The target is a transcriptional repressor from an Acidobacteriota bacterium, possibly a single domain of the protein.

Target sequence: MIPRARQHSRQRDHLLEVLLSAHDHPTAGQLARRLRDLHGHVSVSTLYRNLEILVSSGAVRRVRLDEGPDRFDANLRPHYHVACNRCGRLWDAPVRKEDQCRFSLPRGFRPESWEVTVRGTCAACARDAHPFSEQEV

Starting design, a 75-residue minibinder: RRRPRFIVIRADDDDFDDEDFIENPENVPPELRRVIKKYGDVEAIYEMDDDDERVYIFRFKRNGRPYIAMFIIDK

Backbone model:
Amino acid sequence: MIPRARQHSRQRDHLLEVLLSAHDHPTAGQLARRLRDLHGHVSVSTLYRNLEILVSSGAVRRVRLDEGPDRFDANLRPHYHVACNRCGRLWDAPVRKEDQCRFSLPRGFRPESWEVTVRGTCAACARDAHPFSEQEV
Amino acid sequence: RRRPRFIVIRADDDDFDDEDFIENPENVPPELRRVIKKYGDVEAIYEMDDDDERVYIFRFKRNGRPYIAMFIIDK
């Protein structure tokens, strides 16, 4: 029988692999389903513990929106997120030169990181809400 | 020895059916008992022994929203 600590480490490695290949910022529930499909049984308690370990170590970023469950992102390169307020879908957006902001910071403040989420309505949700978006040539 | 850590994750769907954990342990630390009293709607507490740490995992609801909480103590 595999020791419990080693079993959790193996599950954590599988979790990180799934997150590194994910581009849709999955929730814990979505991760559980994917891990179950790939590796069989998934302990939900162990999944949440492993997510906490990965986030606290800096290997994974937790993305918290105004509403809904937390999402997880292993893409640590500089980027920001675009969120639809209607359907909850989240995209990565690359940081362009013209997008880098120069903020007036308090005297002596040393910035270590920044995060930006642009919120709005995606094209699909906008077509549902606006009459003009329903009529294409 | 580090102070206990309390971490809260907004949950989507959370099902604690893992038989490898002690559900509703009798020896809940006093600090965790105080935290649980504040939250009210705790359904179950799971105890996990993880290397150098002991972890208590529970879910609760606040304003109808589910959360998973972890109370982490150095051994």
């Amino acid at each position: 029988m595999i020791p419990r600590a080693r079993q959790h480490s193996r599950q954590r490695d599988h979790l990180l692999e799934v997150l590194l290949s994910a581009h849709d910022h999955p929730t814990a529930g979505q991760l559980a389903r994917r891990l179950r499909d790939l590796h069989g049984h998934v302990s939900v308690s162990t999944l949440y513990r492993n997510l906490e370990i990965l986030v606290s170590s800096g290997a994974v970023r937790r993305v918290r929106l105004d509403e809904g469950p937390d999402r997880f992102d292993a893409n640590l390169r500089p980027h920001y997120h675009v969120a639809c307020n209607r359907c909850g879908r989240l995209w990565d957006a690359p940081v362009r030169k013209e997008d880098q902001c120069r903020f007036s910071l308090p005297r002596g403040f040393r910035p270590e990181s920044w995060e930006v989420t642009v919120r709005g309505t995606c094209a699909a949700c906008a077509r549902d809400a606006h009459p003009f978006s329903e009529q294409e040539v | 020895r580090r102070r206990p850590r309390f971490i809260v994750i907004r949950a989507d769907d959370d099902d604690f059916d893992d038989e490898d954990f002690i559900e509703n342990p009798e020896n809940v630390p006093p600090e965790l008992r105080r935290v649980i009293k504040k939250y009210g709607d705790v359904e179950a507490i799971y105890e996990m022994d993880d290397d150098d740490e002991r972890v208590y995992i529970f879910r609760f609801k606040r304003n109808g929203r589910p959360y998973i909480a972890m109370f982490i103590i150095d051994k």

The site spans a helical face bearing target Val44, Ser45, Tyr48, Arg49 and Glu52, the stretch from Arg62 to Phe72, and a patch around Thr27. All structures and binding changes described here are computed, not measured. Residues belong to the binder unless attributed to the target.

## Round 1

The mutations are p.Asp15Ile and p.Met70Leu. Loop residue Asp15 grazes target Val44, while Met70 rests on target Tyr48 and Glu52. With both in place, predicted binding is stronger, and the variant becomes the incumbent. Ile15 packs against target Val44, and Leu70 against target Arg49 and Glu52. Replacing a charge beside valine with a hydrophobic group plausibly helps, though neither mutation is isolated.

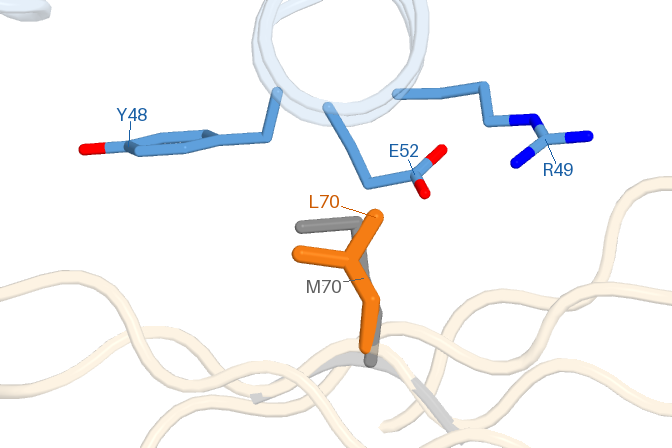
Mutation p.Met70Leu beside target Tyr48, Arg49 and Glu52, with the old side chain gray, the new one orange and target residues blue. Throughout, dashed lines are the polar contacts of just the one model drawn; the discussion ignores those that don't recur across predictions.

## Round 2

This round combines p.Asp12Asn, p.Asp20Ser, p.Arg65Tyr and p.Ile68Met. Asp12 hydrogen-bonds to target Thr27 and the Gly29 backbone, Arg65 pairs with target Glu67, and Ile68 contacts target Tyr48; Asp20 has no steady partner. The set greatly hinders predicted binding. No reliable pose emerges, so any role for the lost charges is conjecture.

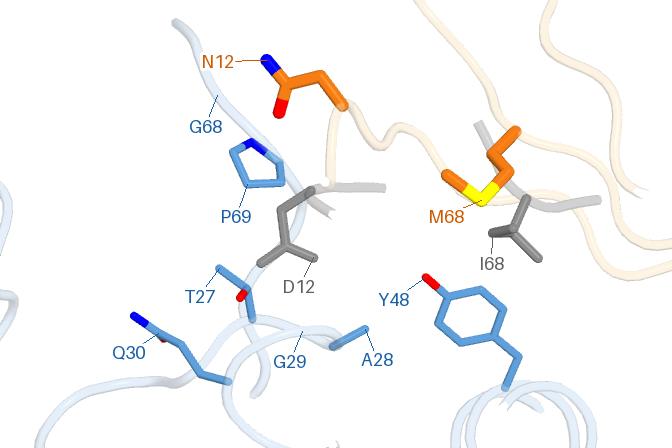
Mutations p.Asp12Asn and p.Ile68Met with target Thr27, Gly29 and Tyr48.

## Round 3

The mutations are p.Ala44Gly, at a strand position without steady target contact, and p.Asp50Glu, at a salt bridge to target Arg49. Predicted binding moves in neither direction, and the incumbent stays. Glu50 keeps the bridge, suggesting that either acid serves.

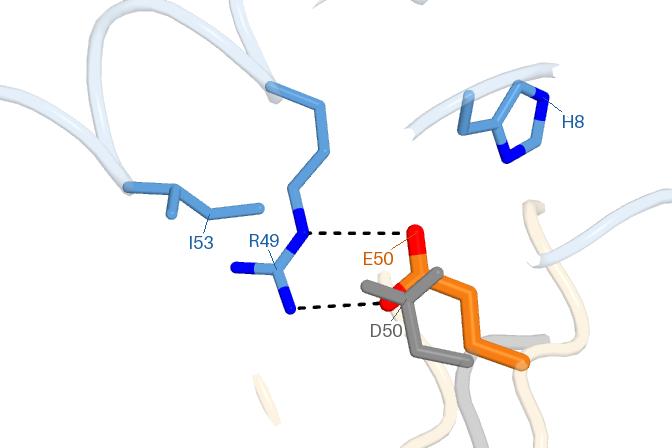
Mutation p.Asp50Glu with target His8, Arg49 and Ile53.

## Round 4

Here p.Ile9Leu and p.Arg10Glu alter the first strand. Ile9 touches target Tyr48 and Asp70; Arg10 lies against target Arg64 and Pro69 and hydrogen-bonds to the Leu65 backbone and Asp70. Against the incumbent, the modelled hold is looser. Leu9 trades target Asp70 for Arg62. Glu10 keeps the backbone bonds to target Asp70 but loses Arg64 and Leu65, so removing the repulsion between the arginines is evidently insufficient here.

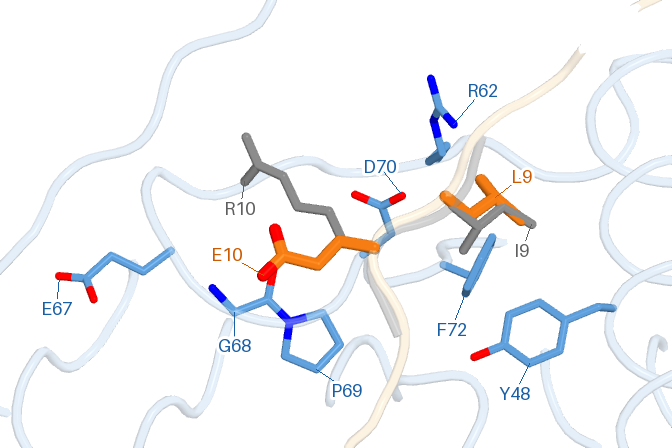
Mutations p.Arg10Glu and p.Ile9Leu with target Tyr48, Arg62, Pro69 and Asp70.

## Round 5

The variant carries p.Ala11Leu, p.Asp12Arg, p.Asp20Glu and p.Ile68Gly. Ala11 brushes target Tyr48 and Pro69, Asp12 bonds to target Thr27 and Gly29, Asp20 is unengaged, and Ile68 meets target Tyr48. Binding is predicted to be much weaker than the incumbent's. The pose is uncertain, but charge reversal at 12 and side-chain removal at 68 are both plausible causes.

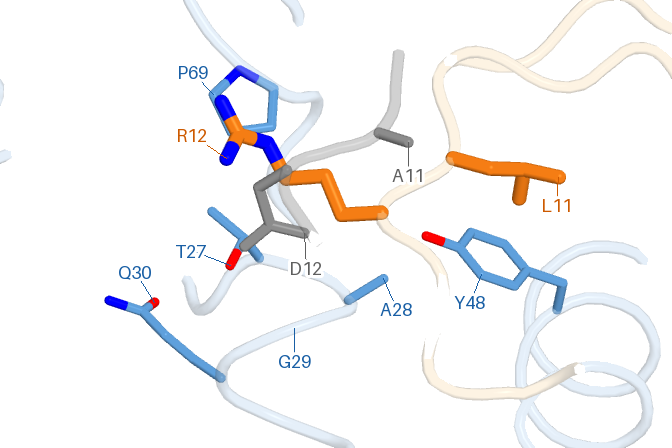
Mutations p.Asp12Arg and p.Ala11Leu, overlaid on the earlier design's pose, with target Thr27, Gly29, Tyr48 and Pro69.

## Round 6

This round applies p.Asp20Glu, p.Arg65Lys, p.Leu70Tyr and p.Ile72Val. Asp20 lacks a partner, Arg65 bridges to target Glu67, Leu70 covers target Arg49 and Glu52, and Ile72 also touches that glutamate. Together they sharply hinder computed binding. Glu20 gains hydrogen bonds to target Ser43, Val44 and Ser45, and Tyr70 to the target Tyr48 backbone. However, Lys65 loses the salt bridge and Val72 the packing, which may outweigh those additions.

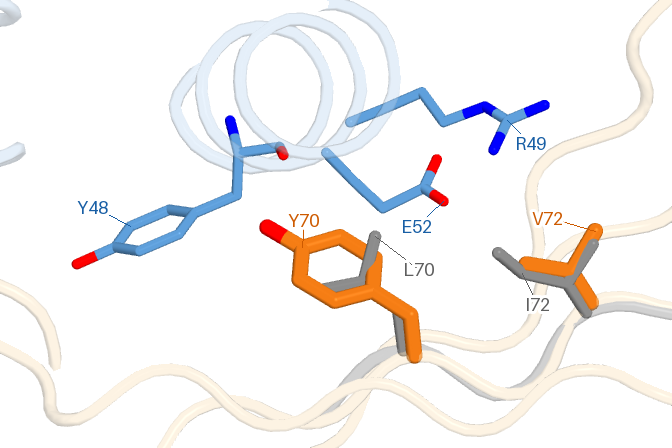
Mutations p.Leu70Tyr and p.Ile72Val with target Tyr48, Arg49 and Glu52.

## Round 7

The mutations are p.Asp13Asn, p.Val55Ala, p.Arg65Ile and p.Leu70Tyr. Asp13 makes no steady contact, Val55 and Leu70 flank target Arg49, and Arg65 pairs with target Glu67. Predicted binding falls steeply, and no dependable pose results. As in round 6, Tyr70 accompanies the loss of Arg65, so their effects cannot be separated.

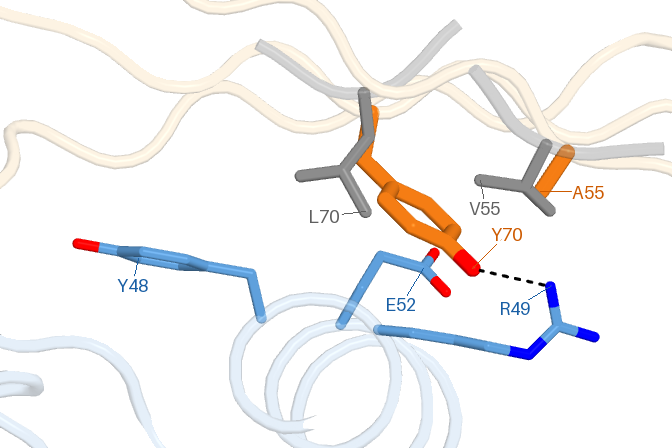
Mutations p.Leu70Tyr and p.Val55Ala with target Tyr48, Arg49 and Glu52.

## Round 8

This round introduces p.Ile9Phe, p.Phe16Tyr, p.Asp17Met and p.Glu23Ile. Ile9 contacts target Tyr48 and Asp70, Phe16 and Asp17 skim target Val44, and Glu23 has no stable contact. The predicted hold is firmer, making this variant the incumbent. Phe9 reaches target Tyr48, Glu52, Arg62 and Phe72, and Met17 settles on target Ser45; Tyr16 and Ile23 remain peripheral. The ring probably fills the space between the target's helix and strands better, although the credit may be shared.

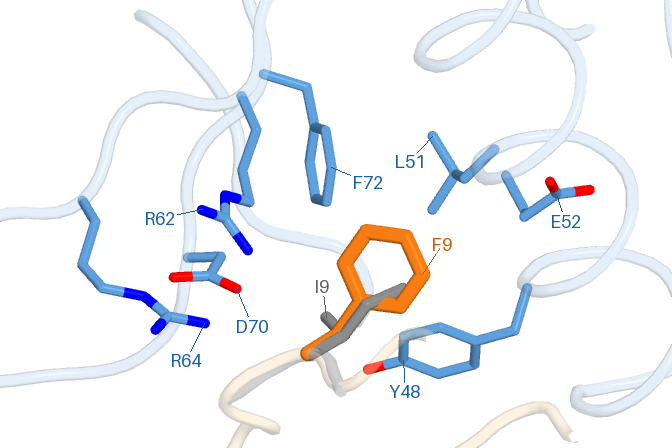
Mutation p.Ile9Phe among target Tyr48, Glu52, Arg62 and Phe72.

## Round 9

The mutations are p.Val8Ile and p.Phe21Glu. Val8 bonds through its backbone to target Arg62 and Arg64, while Phe21 has no steady partner. With both in place, expected binding is about the same, and the incumbent is retained. Ile8 keeps the bond to target Arg64, and Glu21 stays unengaged. A backbone contact presumably depends little on this side-chain exchange.

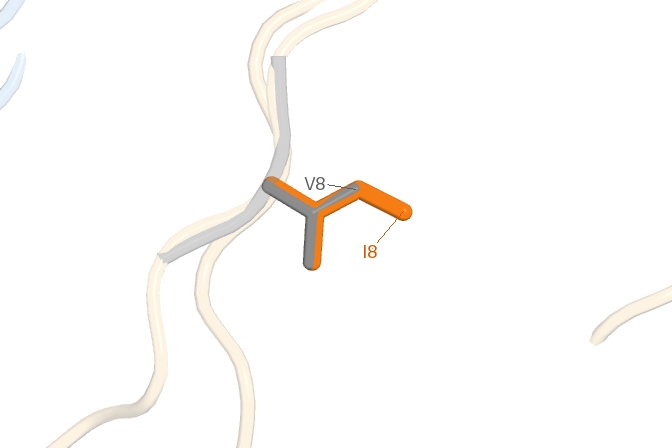
Mutation p.Val8Ile, with no target residue near enough to draw.

## Round 10

The variant combines p.Asp12Tyr, p.Asp18Thr, p.Tyr46Ala and p.Asp50Asn. Asp12 bonds to target Thr27 and Gly29, Asp18 to the target Val44 backbone, and Asp50 to target Arg49; Tyr46 grazes target Ser45. The combination strongly hinders predicted binding. Tyr12 packs without hydrogen bonding, Thr18 loses its bond, and Asn50 forms no salt bridge. These aspartates probably supply interactions that packing cannot replace.

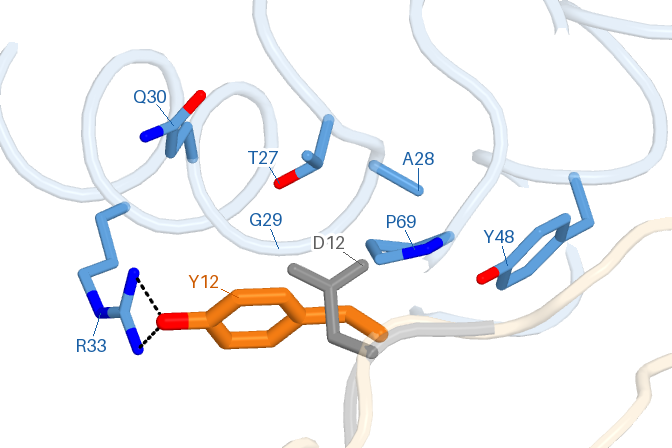
Mutation p.Asp12Tyr with target Thr27, Gly29 and Pro69.

## Round 11

Here p.Phe9Leu and p.Arg10Gly replace the ring between target Tyr48 and Phe72 and the arginine along target Arg64 and Pro69. Computed binding drops markedly. The pose shifts: Leu9 loses target Glu52 and Phe72, and Gly10 retains only backbone bonds to target Asp70. Reduced packing, and perhaps glycine's flexibility, may unsettle the strand.

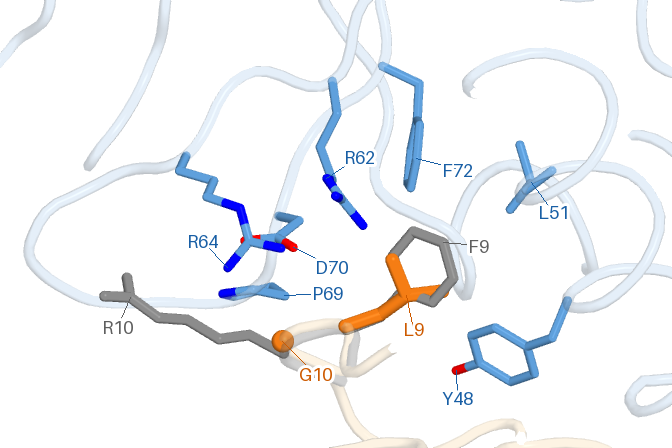
Mutations p.Arg10Gly and p.Phe9Leu with target Tyr48, Arg64, Asp70 and Phe72.

## Round 12

The mutations are p.Arg10Gln and p.Met48Leu. Arg10 runs along target Arg64, Pro69 and Asp70, and Met48 covers target Ser45 and Arg49. The modelled hold is neither firmer nor looser, so the incumbent stands. Gln10 keeps the backbone bonds and packs on target Gly68 and Pro69; Leu48 retains target Arg49. Position 10 apparently needs no positive charge. Glu10 makes the same contacts in round 4, so that decline may reflect its negative charge or Leu9.

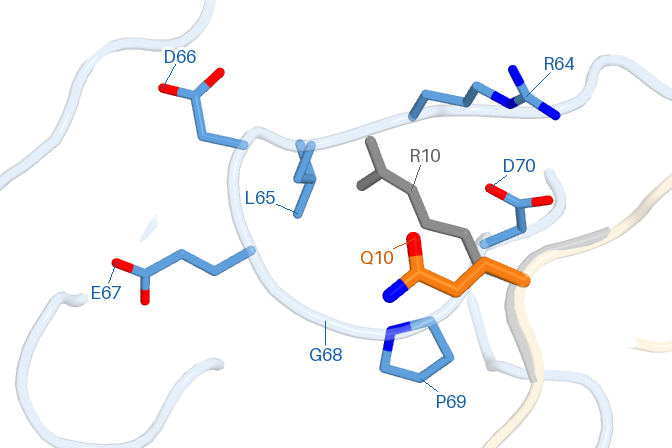
Mutation p.Arg10Gln beside the target loop from Arg64 to Asp70.

## Round 13

This round applies p.Ile7Tyr, p.Ile15Leu, p.Asp50Glu and p.Leu70Arg. Ile7 touches target Glu52, Ile15 sits among target Ala28, Val44 and Tyr48, Asp50 pairs with target Arg49, and Leu70 spans target Tyr48, Arg49 and Glu52. Predicted binding is weaker than the incumbent's. The replacements preserve these contacts, and Arg70 forms a salt bridge with target Glu52. Arg5 loses its own bridge to that residue, so the new pair may merely displace an existing one.

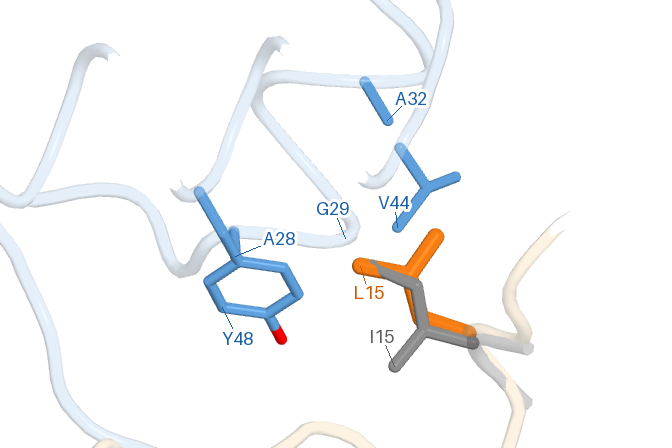
Mutation p.Ile15Leu with target Ala28, Gly29, Val44 and Tyr48.

## Round 14

The mutations p.Ile57Thr and p.Ile68Met alter residues resting on target Ser45 and Tyr48, respectively. The pair is predicted to be binding-neutral and is not carried forward. Both contacts persist, although the Asp50 salt bridge and some packing on target Glu52 lapse. Met68 is therefore unlikely to explain round 2 alone.

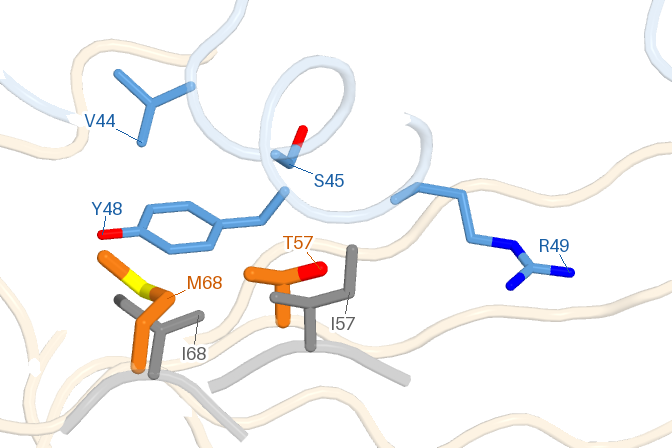
Mutations p.Ile57Thr and p.Ile68Met with target Val44, Ser45, Tyr48 and Arg49.

## Round 15

The variant carries p.Ile7Arg, p.Arg10Leu, p.Arg65Ser and p.Leu70Ser. Ile7 and Leu70 contact target Glu52, while Arg10 and Arg65 engage the target's Arg64–Asp70 loop. Expected binding declines sharply. Arg7 adds target Val55 and Leu10 keeps the backbone bonds, but Ser65 disengages and Ser70 loses target Tyr48 and Arg49. Both serines are probably too short for their positions.

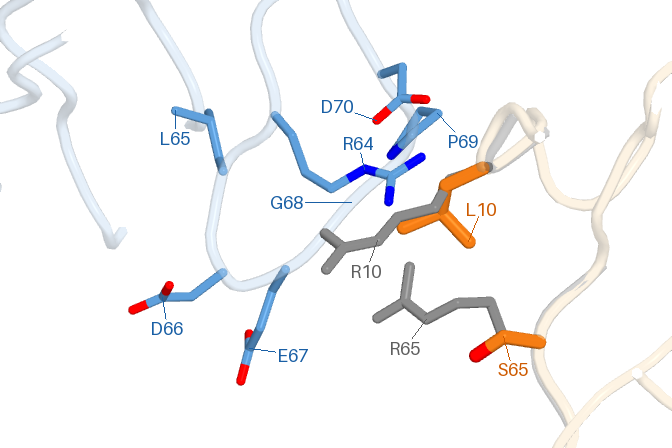
Mutations p.Arg10Leu and p.Arg65Ser with target Arg64, Glu67, Pro69 and Asp70.

## Round 16

The mutations are p.Ala11Gly and p.Ile68Tyr. Ala11 lightly touches target Tyr48 and Pro69, and Ile68 packs on the same tyrosine. Judged against the incumbent, the predicted hold is looser. Tyr68 additionally reaches target Val44, but Met17 loses target Ser45 and Leu70 loses target Arg49. The ring may crowd its neighbours, or glycine may loosen the loop.

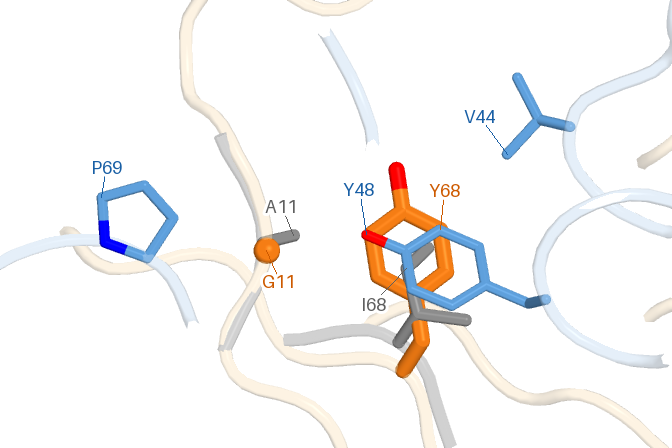
Mutations p.Ile68Tyr and p.Ala11Gly with target Val44, Tyr48 and Pro69.

## Round 17

Here p.Ala11Gly, at the light contact with target Tyr48 and Pro69, joins p.Ile72Gln, at a residue packed against target Glu52. With these in place, computed binding is weaker. Gln72 barely reaches that glutamate, and Arg5 loses its bridge to it. Poorer packing is a plausible cause, though Gly11 is shared with round 16.

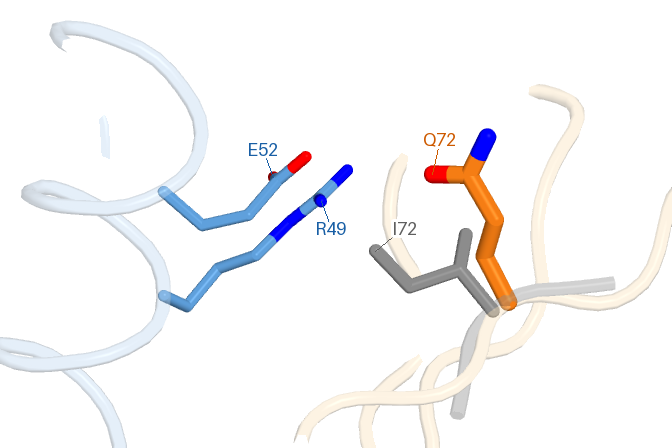
Mutation p.Ile72Gln with target Arg49 and Glu52.

## Round 18

This round combines p.Arg10Glu, p.Asp18Ala, p.Val55Phe and p.Arg65Leu. Arg10 lies along target Arg64 and Pro69, Asp18 engages target Ser43 and Val44, Val55 touches target Arg49, and Arg65 pairs with target Glu67. The set hinders predicted binding. Glu10 keeps its backbone bonds and Phe55 extends to target Ile53, but Ala18 and Leu65 lose their partners. The added packing seemingly cannot offset the lost polar contacts.

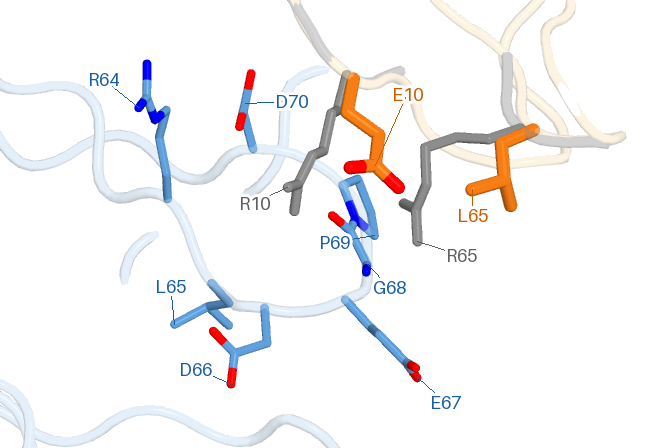
Mutations p.Arg10Glu and p.Arg65Leu with target Arg64, Glu67, Pro69 and Asp70.

## Round 19

The mutations p.Met48Asp and p.Leu70Asp replace hydrophobic residues that together cover target Ser45, Tyr48, Arg49 and Glu52. Predicted binding goes down. Binder Asp48 leaves the helix and hydrogen-bonds to target His8, while binder Asp70 sits near the like charge of target Glu52. Lost packing and repulsion probably both contribute.

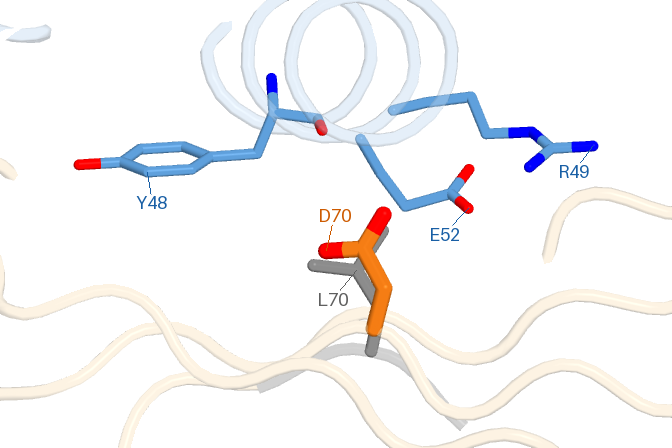
Mutation p.Leu70Asp with target Tyr48, Arg49 and Glu52.

## Final design and interface preferences

The best design is the round 8 variant, which has a confidently modelled interface and is predicted to bind better than the start. It carries p.Ile9Phe, p.Asp15Ile, p.Phe16Tyr, p.Asp17Met, p.Glu23Ile and p.Met70Leu.

Final sequence: RRRPRFIVFRADDDIYMDEDFIINPENVPPELRRVIKKYGDVEAIYEMDDDDERVYIFRFKRNGRPYIALFIIDK

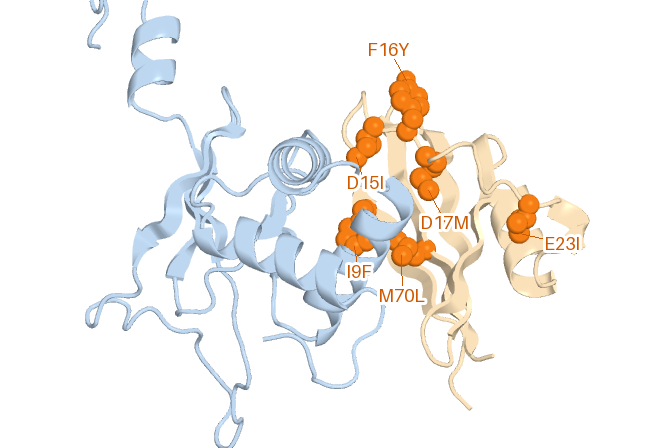
The whole final complex, with the target pale blue, the binder pale orange and side chains that differ from the start as orange spheres.

Because mutations always come in groups, the preferences at individual positions are inferences. The predictions favor hydrophobic coverage around target Tyr48: an aromatic ring at binder position 9, and aliphatic side chains at 15, 68 and 70. Ile72 extends this coverage to target Glu52. Positions 8 and 10 attach the first strand through backbone hydrogen bonds, with arginine or glutamine suitable at 10.

Around this core, the predictions favor keeping Asp12 at target Thr27 and Gly29, Asp18 at the target Val44 backbone, an acid at 50 facing target Arg49, Arg5 facing target Glu52, and Arg65 facing target Glu67. They disfavor replacing Asp12 or Arg65, introducing glycine at 10 or 11, and placing a charged, small polar or bulky aromatic residue at 70.